The target was a phage major tail tube protein from Sporomusaceae, possibly just one domain of it. The site was an extended surface of strands, loops and short helices, mixing hydrophobic patches with charged side chains.

Target sequence: MAKNEIPELLQDFRVYESGSSDVKGIVDAQLPSLEALTETVKGAGIGGEYDAPVTGHYKSMTLGLKYRTITDFLLGLSAPKVHELELRGGIQSQDGASGTIRTIPVRVATRCRPKKTDPGKFEVGAGSDASNEFEVTYLKITLDGADKIEIDKINYICVIDGVDYLAELREAIM

The starting design was a 75-residue minibinder, with two helices joined by a loop: NLKKKLIKLQIKLAKQKFKFNAKFNKKQIKKVEKRIKKNKGDKKILKLIIKHLEEEIEEEKEDMEEQVKELEKKL

Co-folded model of the target and the binder:
């Protein structure tokens, strides 16, 4: 995203399973929060204890998908296996110099496992508000064709804006 | 009836999801324990990772048990 671009809103998005299979019926997606693991630090020179974040290591990462109603896609994503899900969207953006509007592509790639499936309500004339909740072990976010975040909890990868925060750990545990 | 059969299926699926996820996390714990035993890497960080994975299993168990209890009330 260019330095003088002004992002305004998410225009639309779609979810794909295994790179090409469009998951239909999704109305909302909740991206994972990134919360660091912490270590309690105690020492003679410290007037108490504090929680220090452990660089490049994160707590549970959760992806949520909401559906208008129960679908075959909701039920298929409930299967107890690793799913590869990619969210593809566009952000409406204004060029600060020219005022021109363009769409900035956003990609969120995940490998995840289902934790909870809620088929929602059976109400005549209303949507069921069904949902899936997944545990995420791989997360990559690409903005305007550039990889911004890549986290792999299994293979000890944490790359943020091109900086590899776990390279030394990976070399030490090999 | 059909409503009760659906609830029983939801209970079965909730237990199957927990079982799969717990097995996955236990395999990761074993890999980390093996690295600690071989004196590879930072043992303090590796032990913290194990602690987090064990907490994840316990939290998911509690969540699954709560979900099952709520579903059983509907039978």
């Amino acid at each position: 995203m260019a330095k003088n671009e002004i992002p305004e809103l998410l225009q639309d998005f779609r979810v794909y399973e295994s790179g090409s299979s469009d998951v239909k019926g999704i109305v909302d997606a909740q991206l994972p929060s990134l919360e660091a693991l912490t270590e309690t630090v105690k020492g003679a020179g410290i007037g108490g204890e504090y929680d220090a974040p452990v660089t490049g290591h994160y707590k549970s990462m959760t992806l949520g998908l909401k559906y208008r109603t129960i679908t075959d896609f909701l039920l298929g994503l409930s299967a107890p296996k690793v799913h590869e899900l990619e969210l593809r969207g566009g952000i409406q953006s204004q060029d600060g110099a020219s005022g021109t509007i363009r769409t900035i592509p956003v990609r969120v790639a995940t490998r995840c496992r289902p934790k909870k499936t809620d088929p929602g309500k059976f109400e005549v004339g209303a949507g069921s508000d069904a949902s899936n909740e997944f545990e995420v072990t791989y997360l990559k976010i690409t903005l305007d064709g550039a990889d911004k975040i890549e986290i792999d909890k299994i293979n000890y990868i944490c790359v943020i804006d091109g900086v590899d925060y776990l390279a030394e750990l990976r070399e030490a545990i090999m | 009836n059909l409503k009760k059969k659906l609830i029983k299926l939801q209970i079965k699926l909730a237990k199957q999801k927990f079982k799969f996820n717990a097995k996955f996390n236990k395999k990761q714990i074993k890999k980390v324990e093996k690295r600690i035993k071989k004196n590879k890497g930072d043992k303090k960080i590796l032990k913290l990772i194990i602690k987090h994975l064990e907490e994840e299993i316990e939290e998911e168990k509690e969540d699954m048990e709560e979900q099952v209890k709520e579903l059983e009330k509907k039978l």

All structures and effects on binding described here came from computation, not from experiment. Each variant was built on the best design so far, the incumbent, and compared with it.

## Variant 1: I45→M

Binder I45, early in helix 2, rested against target V54 and H57. With methionine there, the modelled interface deteriorated sharply, and the binder could no longer be placed reliably on the target. Both residues are hydrophobic, so shape may have mattered: isoleucine is compact and branched, while methionine is longer and more flexible. I45 was retained.

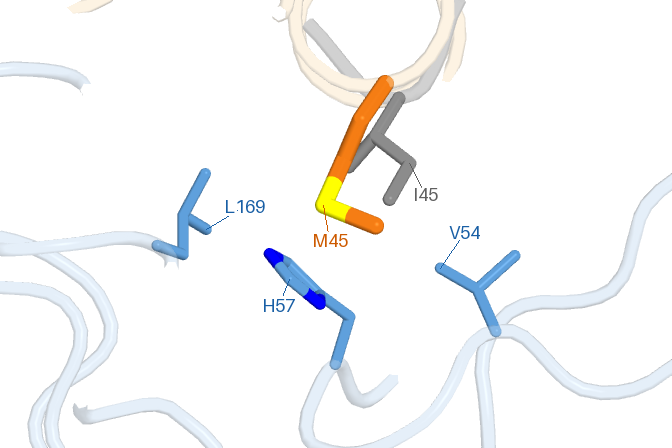
I45→M beside target V54, H57 and L169, with the old side chain in gray, the new one in orange and target residues in blue. Only one of the repeated predictions is pictured each time, with dashes for its possible hydrogen bonds; the discussion ignores those that don't recur across predictions.

## Variant 2: K74→Q

Binder K74, near the end of helix 2, had no consistent contact with the target. The mutation was computed to be neutral. Glutamine found no partner either, and a charge removed away from the interface presumably mattered little. The incumbent stayed.

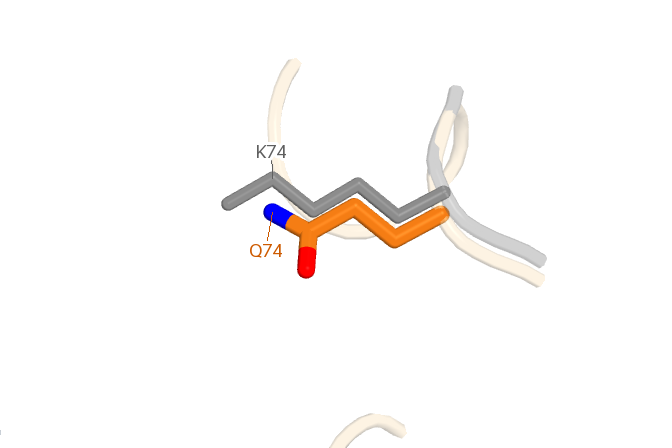
K74→Q, with no target residue near enough to draw.

## Variant 3: K40→P

In the binder's loop, K40 lay against target I173 and M174 and hydrogen-bonded to the M174 backbone. Proline was computed to be unfavorable and left no dependable binding arrangement. It cannot donate a hydrogen bond and it restricts the backbone, so it may have cost the loop both a contact and a suitable shape. The mutation was dropped.

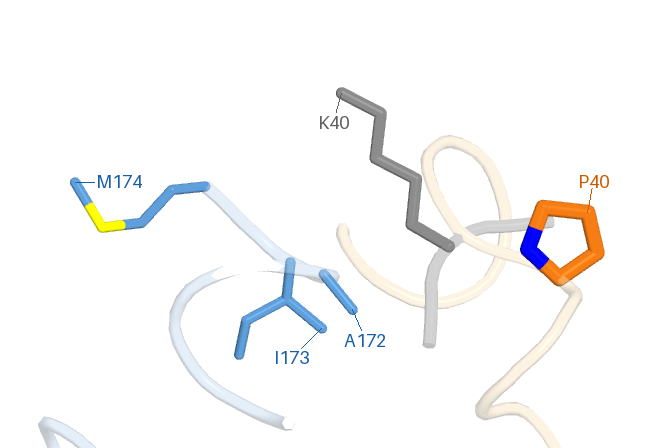
K40→P with target A172, I173 and M174.

## Variant 4: E56→Y

Binder E56, on helix 2, sat close to another negative charge, target E135. On replacing it with tyrosine, the modelled interface deteriorated badly, and the binder's position became uncertain. Removing a repulsion might have been expected to help, so the starting contacts did not explain this result. The ring may have been too bulky, or the acid may have been useful near target K153. E56 was kept.

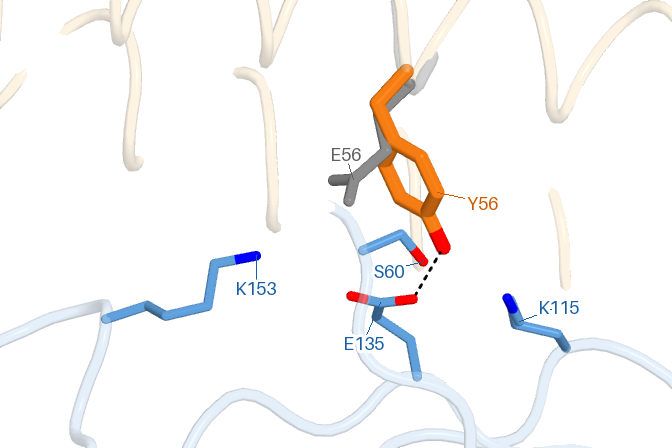
E56→Y among target S60, K115, E135 and K153.

## Variant 5: K3→R/I50→V

Neither binder K3, on helix 1, nor I50, on helix 2, touched the target consistently at this stage. Together the mutations left the modelled interface essentially unchanged. Both were conservative, and neither new side chain made a lasting contact. The pair was not carried forward.

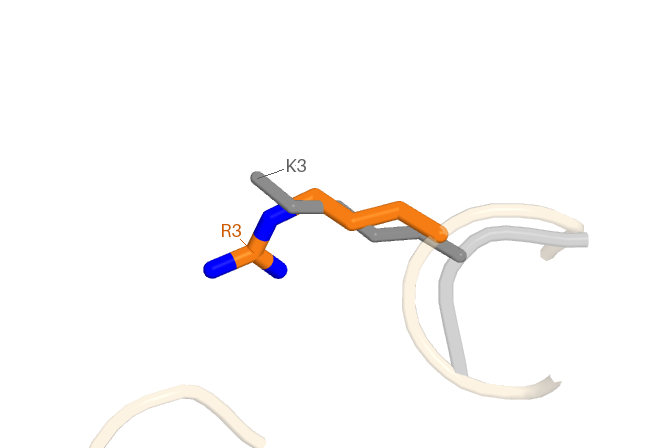
K3→R, with no target residue within drawing range.

## Variant 6: H52→N

Binder H52, on helix 2, leaned on target L37. Asparagine was computed to be favorable, and this variant became the incumbent. N52 touched the same leucine, so the contacts offered no clear explanation. A smaller, neutral amide may simply have fitted this spot more comfortably than the imidazole ring.

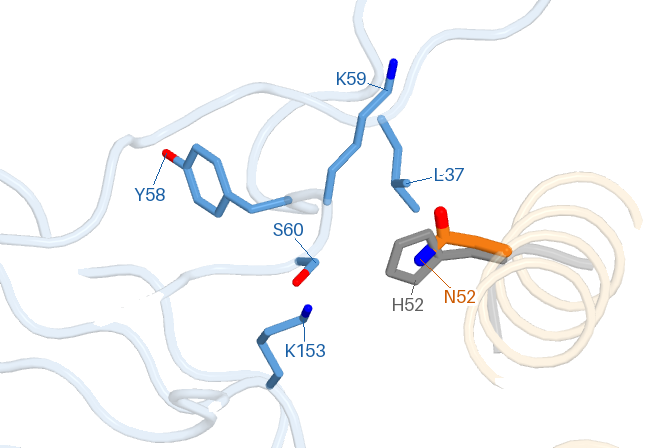
H52→N with target L37, Y58, K59, S60 and K153.

## Variant 7: Q28→E

Binder Q28, on helix 1, lay against target I154. The computed effect of glutamate was negligible. E28 kept the contact, which suggested that it relied on the shape the two residues share more than on the terminal group or its charge. Q28 stayed in place.

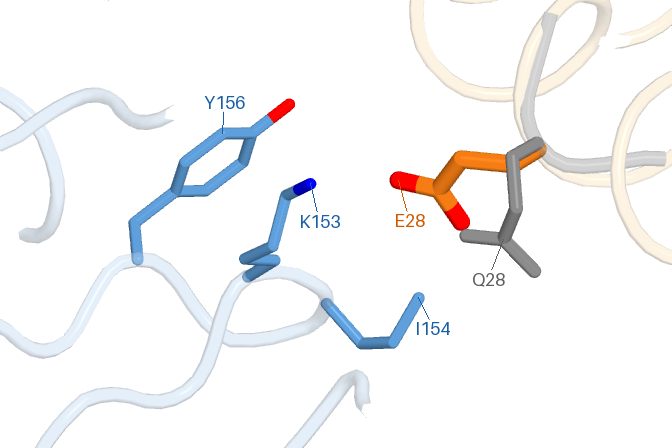
Q28→E near target K153, I154 and Y156.

## Variant 8: Q10→P/N21→E

Both positions were on binder helix 1. Q10 only grazed target P119, while N21 hydrogen-bonded to target R113 and to the backbone of P114. The pair was computed to be strongly unfavorable, and no trustworthy complex emerged.

Either mutation could have been responsible. Proline tends to break a helix, and glutamate lacks the amide NH₂ that asparagine can offer to a backbone carbonyl. This variant could not separate the two effects, and both mutations were discarded.

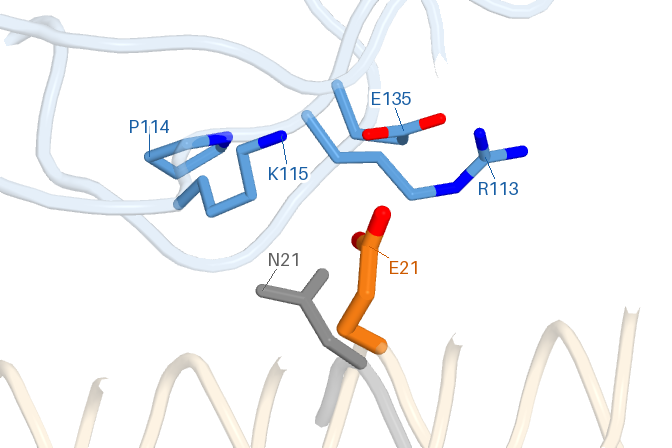
N21→E with target R113, P114, K115 and E135.

## Variant 9: N21→H

This time binder N21, with its hydrogen bonds to target R113 and the P114 backbone, was mutated alone. The modelled interface deteriorated severely, again with no reliable placement of the binder. Histidine can form hydrogen bonds, but its ring presents them in a different geometry. The site probably needed a short amide able to donate and accept at once, which would also fit the result with glutamate. N21 was retained.

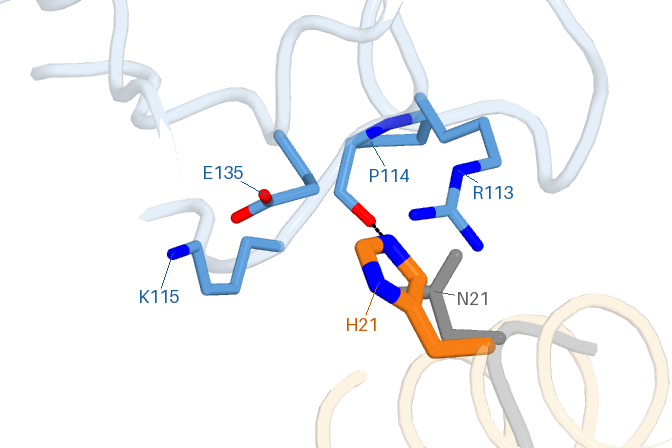
N21→H with target R113, P114, K115 and E135.

## Variant 10: Q67→E

Binder Q67, late in helix 2, brushed target K116 and T117. Glutamate made no appreciable computed difference. E67 remained at the fringe of the same residues and formed no salt bridge with K116, so having an opposite charge nearby was apparently not enough. The incumbent stood.

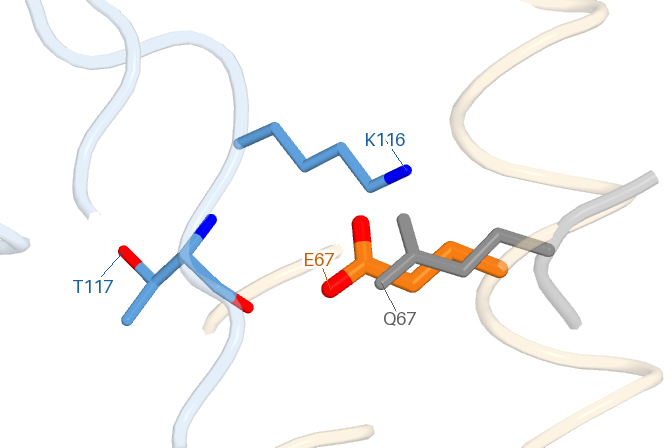
Q67→E beside target K116 and T117.

## Variant 11: D42→Y

Binder D42, in the loop, made only glancing contact with target L169. With tyrosine, the modelled interface improved greatly, giving a new incumbent.

Y42 settled against target L169, A172 and I173, a nonpolar helical patch that likely suited a broad ring much better than a short carboxylate. The surrounding contacts shifted too. Binder R35 reached target M174, N39 hydrogen-bonded to the A172 backbone, and L46 met I173. Meanwhile binder K40 gave up its contact with I173 and its hydrogen bond to M174, so those interactions were evidently replaceable.

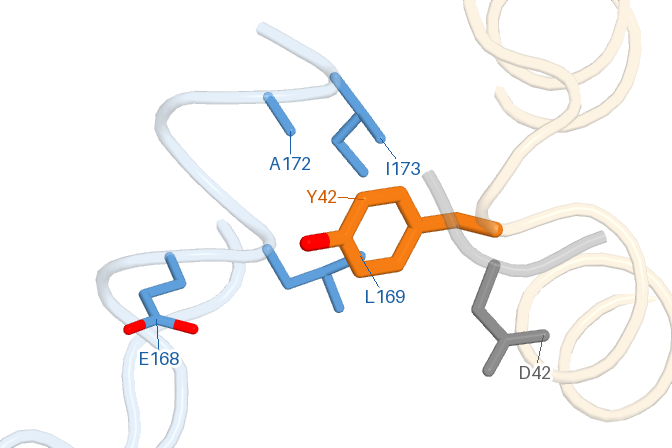
D42→Y with target E168, L169, A172 and I173.

## Variant 12: Q10→Y

Binder Q10 was still only skimming target P119. Tyrosine was computed to be favorable and was carried forward. Its ring lay against target T117 and P119, probably covering surface that glutamine had left exposed, since aromatic rings pack well on proline. Elsewhere, binder N39 came to rest on target A172 and Q67 gained a hydrogen bond to the T117 backbone, while E60 lost contact with target K115.

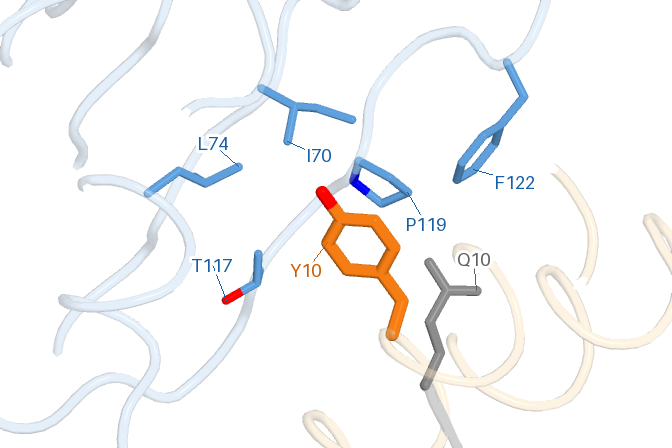
Q10→Y with target I70, L74, T117, P119 and F122.

## Variant 13: Y10→F/K17→Q

On binder helix 1, Y10 rested on target T117 and P119. K17 ran along target P114, K115 and K116 and hydrogen-bonded to T117. With both mutated, the modelled interface improved, and the pair entered the incumbent.

F10 kept the tyrosine's contacts and added target I70, L74 and L75, perhaps because a ring without a hydroxyl could sit more easily among those hydrophobic residues. Q17 kept the P114 contact and the T117 hydrogen bond, and also hydrogen-bonded to the backbones of target S78 and K116. It removed a positive charge from beside the target's lysines as well. Binder L13 gained contact with S78. Both mutations had plausible benefits, but neither was tested alone, so the gain belonged to the pair.

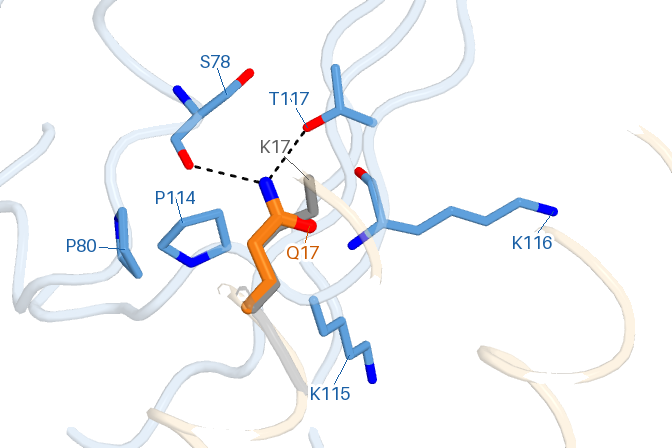
K17→Q with target S78, P80, P114, K115, K116 and T117.

## Variant 14: L6→F

Binder L6, near the start of helix 1, touched target F122. With phenylalanine, the modelled interface held about level. F6 met the same residue and no others, suggesting that leucine already supplied enough hydrophobic cover. L6 was kept.

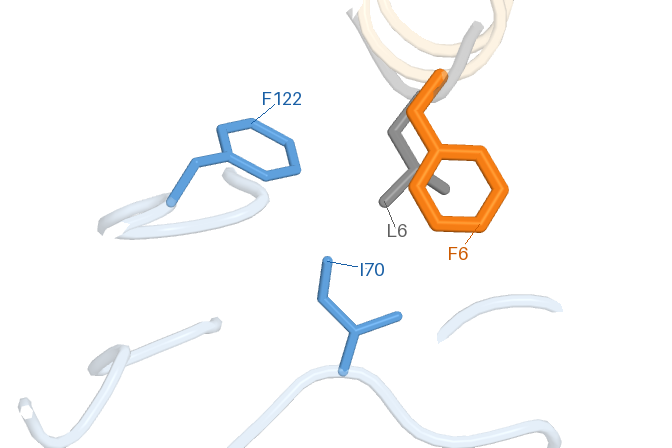
L6→F near target I70 and F122.

## Variant 15: R35→E

Binder R35, late in helix 1, lay across target Y156, I173 and M174 and hydrogen-bonded to the I173 backbone. The charge reversal was computed to be roughly neutral. E35 still touched Y156 and I173, but lost M174 and hydrogen-bonded to Y156 instead. Binder K31 gained a hydrogen bond to the target I154 backbone, while Y42 lost contact with I173. These gains and losses may have cancelled, and R35 stayed.

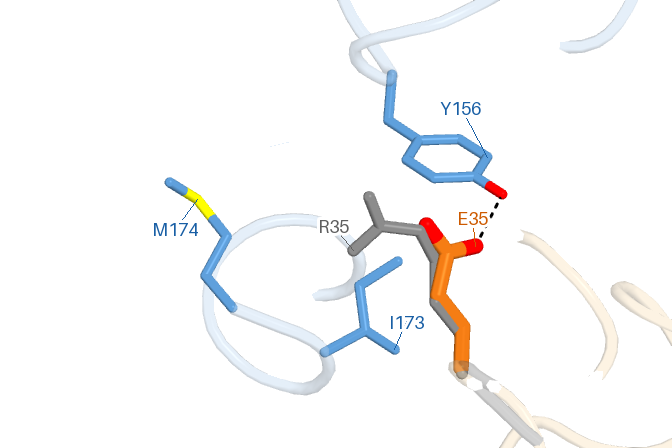
R35→E with target Y156, I173 and M174.

## The resulting design

The best design overall came from variant 13 and carried Q10→F/K17→Q/D42→Y/H52→N relative to the start. Its modelled interface was greatly improved over the starting one and was predicted with confidence.

Final sequence: NLKKKLIKLFIKLAKQQFKFNAKFNKKQIKKVEKRIKKNKGYKKILKLIIKNLEEEIEEEKEDMEEQVKELEKKL

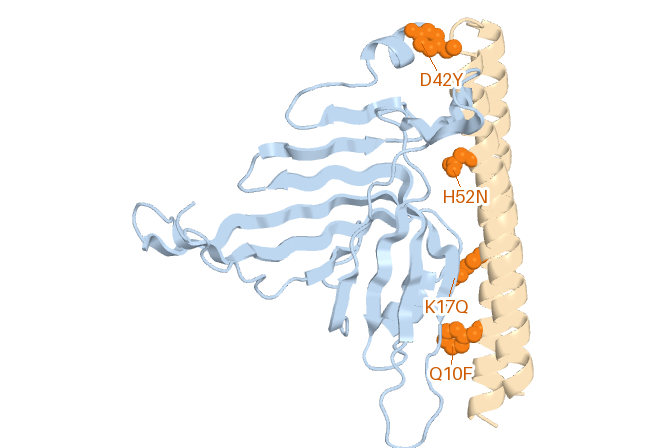
The whole final complex, with the target in pale blue, the binder in pale orange and side chains that differ from the start as orange spheres.

## What this target wants from a binder

The predictions favored aromatic side chains on two underused hydrophobic patches. The clearest case was tyrosine at binder position 42, against target L169, A172 and I173. The other was position 10, where tyrosine helped and phenylalanine, paired with Q17, did better still, reaching target I70, L74 and L75 as well as T117 and P119.

They also favored neutral amides at binder positions 21 and 52, and at 17 alongside F10. N21 and Q17 hydrogen-bonded to the target's R113 to T117 stretch, while N52 sat on L37. Branched I45 was preferred against target V54 and H57, and so was E56 over tyrosine. In the final model, E56 formed a salt bridge with target K153 despite its closeness to E135.

Several untested binder residues also carried the modelled interface: F20 on target P80, K81 and R113, F24 on R113 and I154, L46 on Y156 and I173, L48 on L37, and K44 in a salt bridge with E39. Binder positions 6, 28, 35 and 67 tolerated the substitutions tried without benefiting, as did 3, 50 and 74.

The predictions argued against methionine at binder position 45, tyrosine at 56, histidine at 21, proline at 40 and the Q10→P/N21→E pair. In general, they favored adding nonpolar cover where a polar residue only grazed a hydrophobic patch, while preserving the shape and hydrogen bonds of residues that already fitted.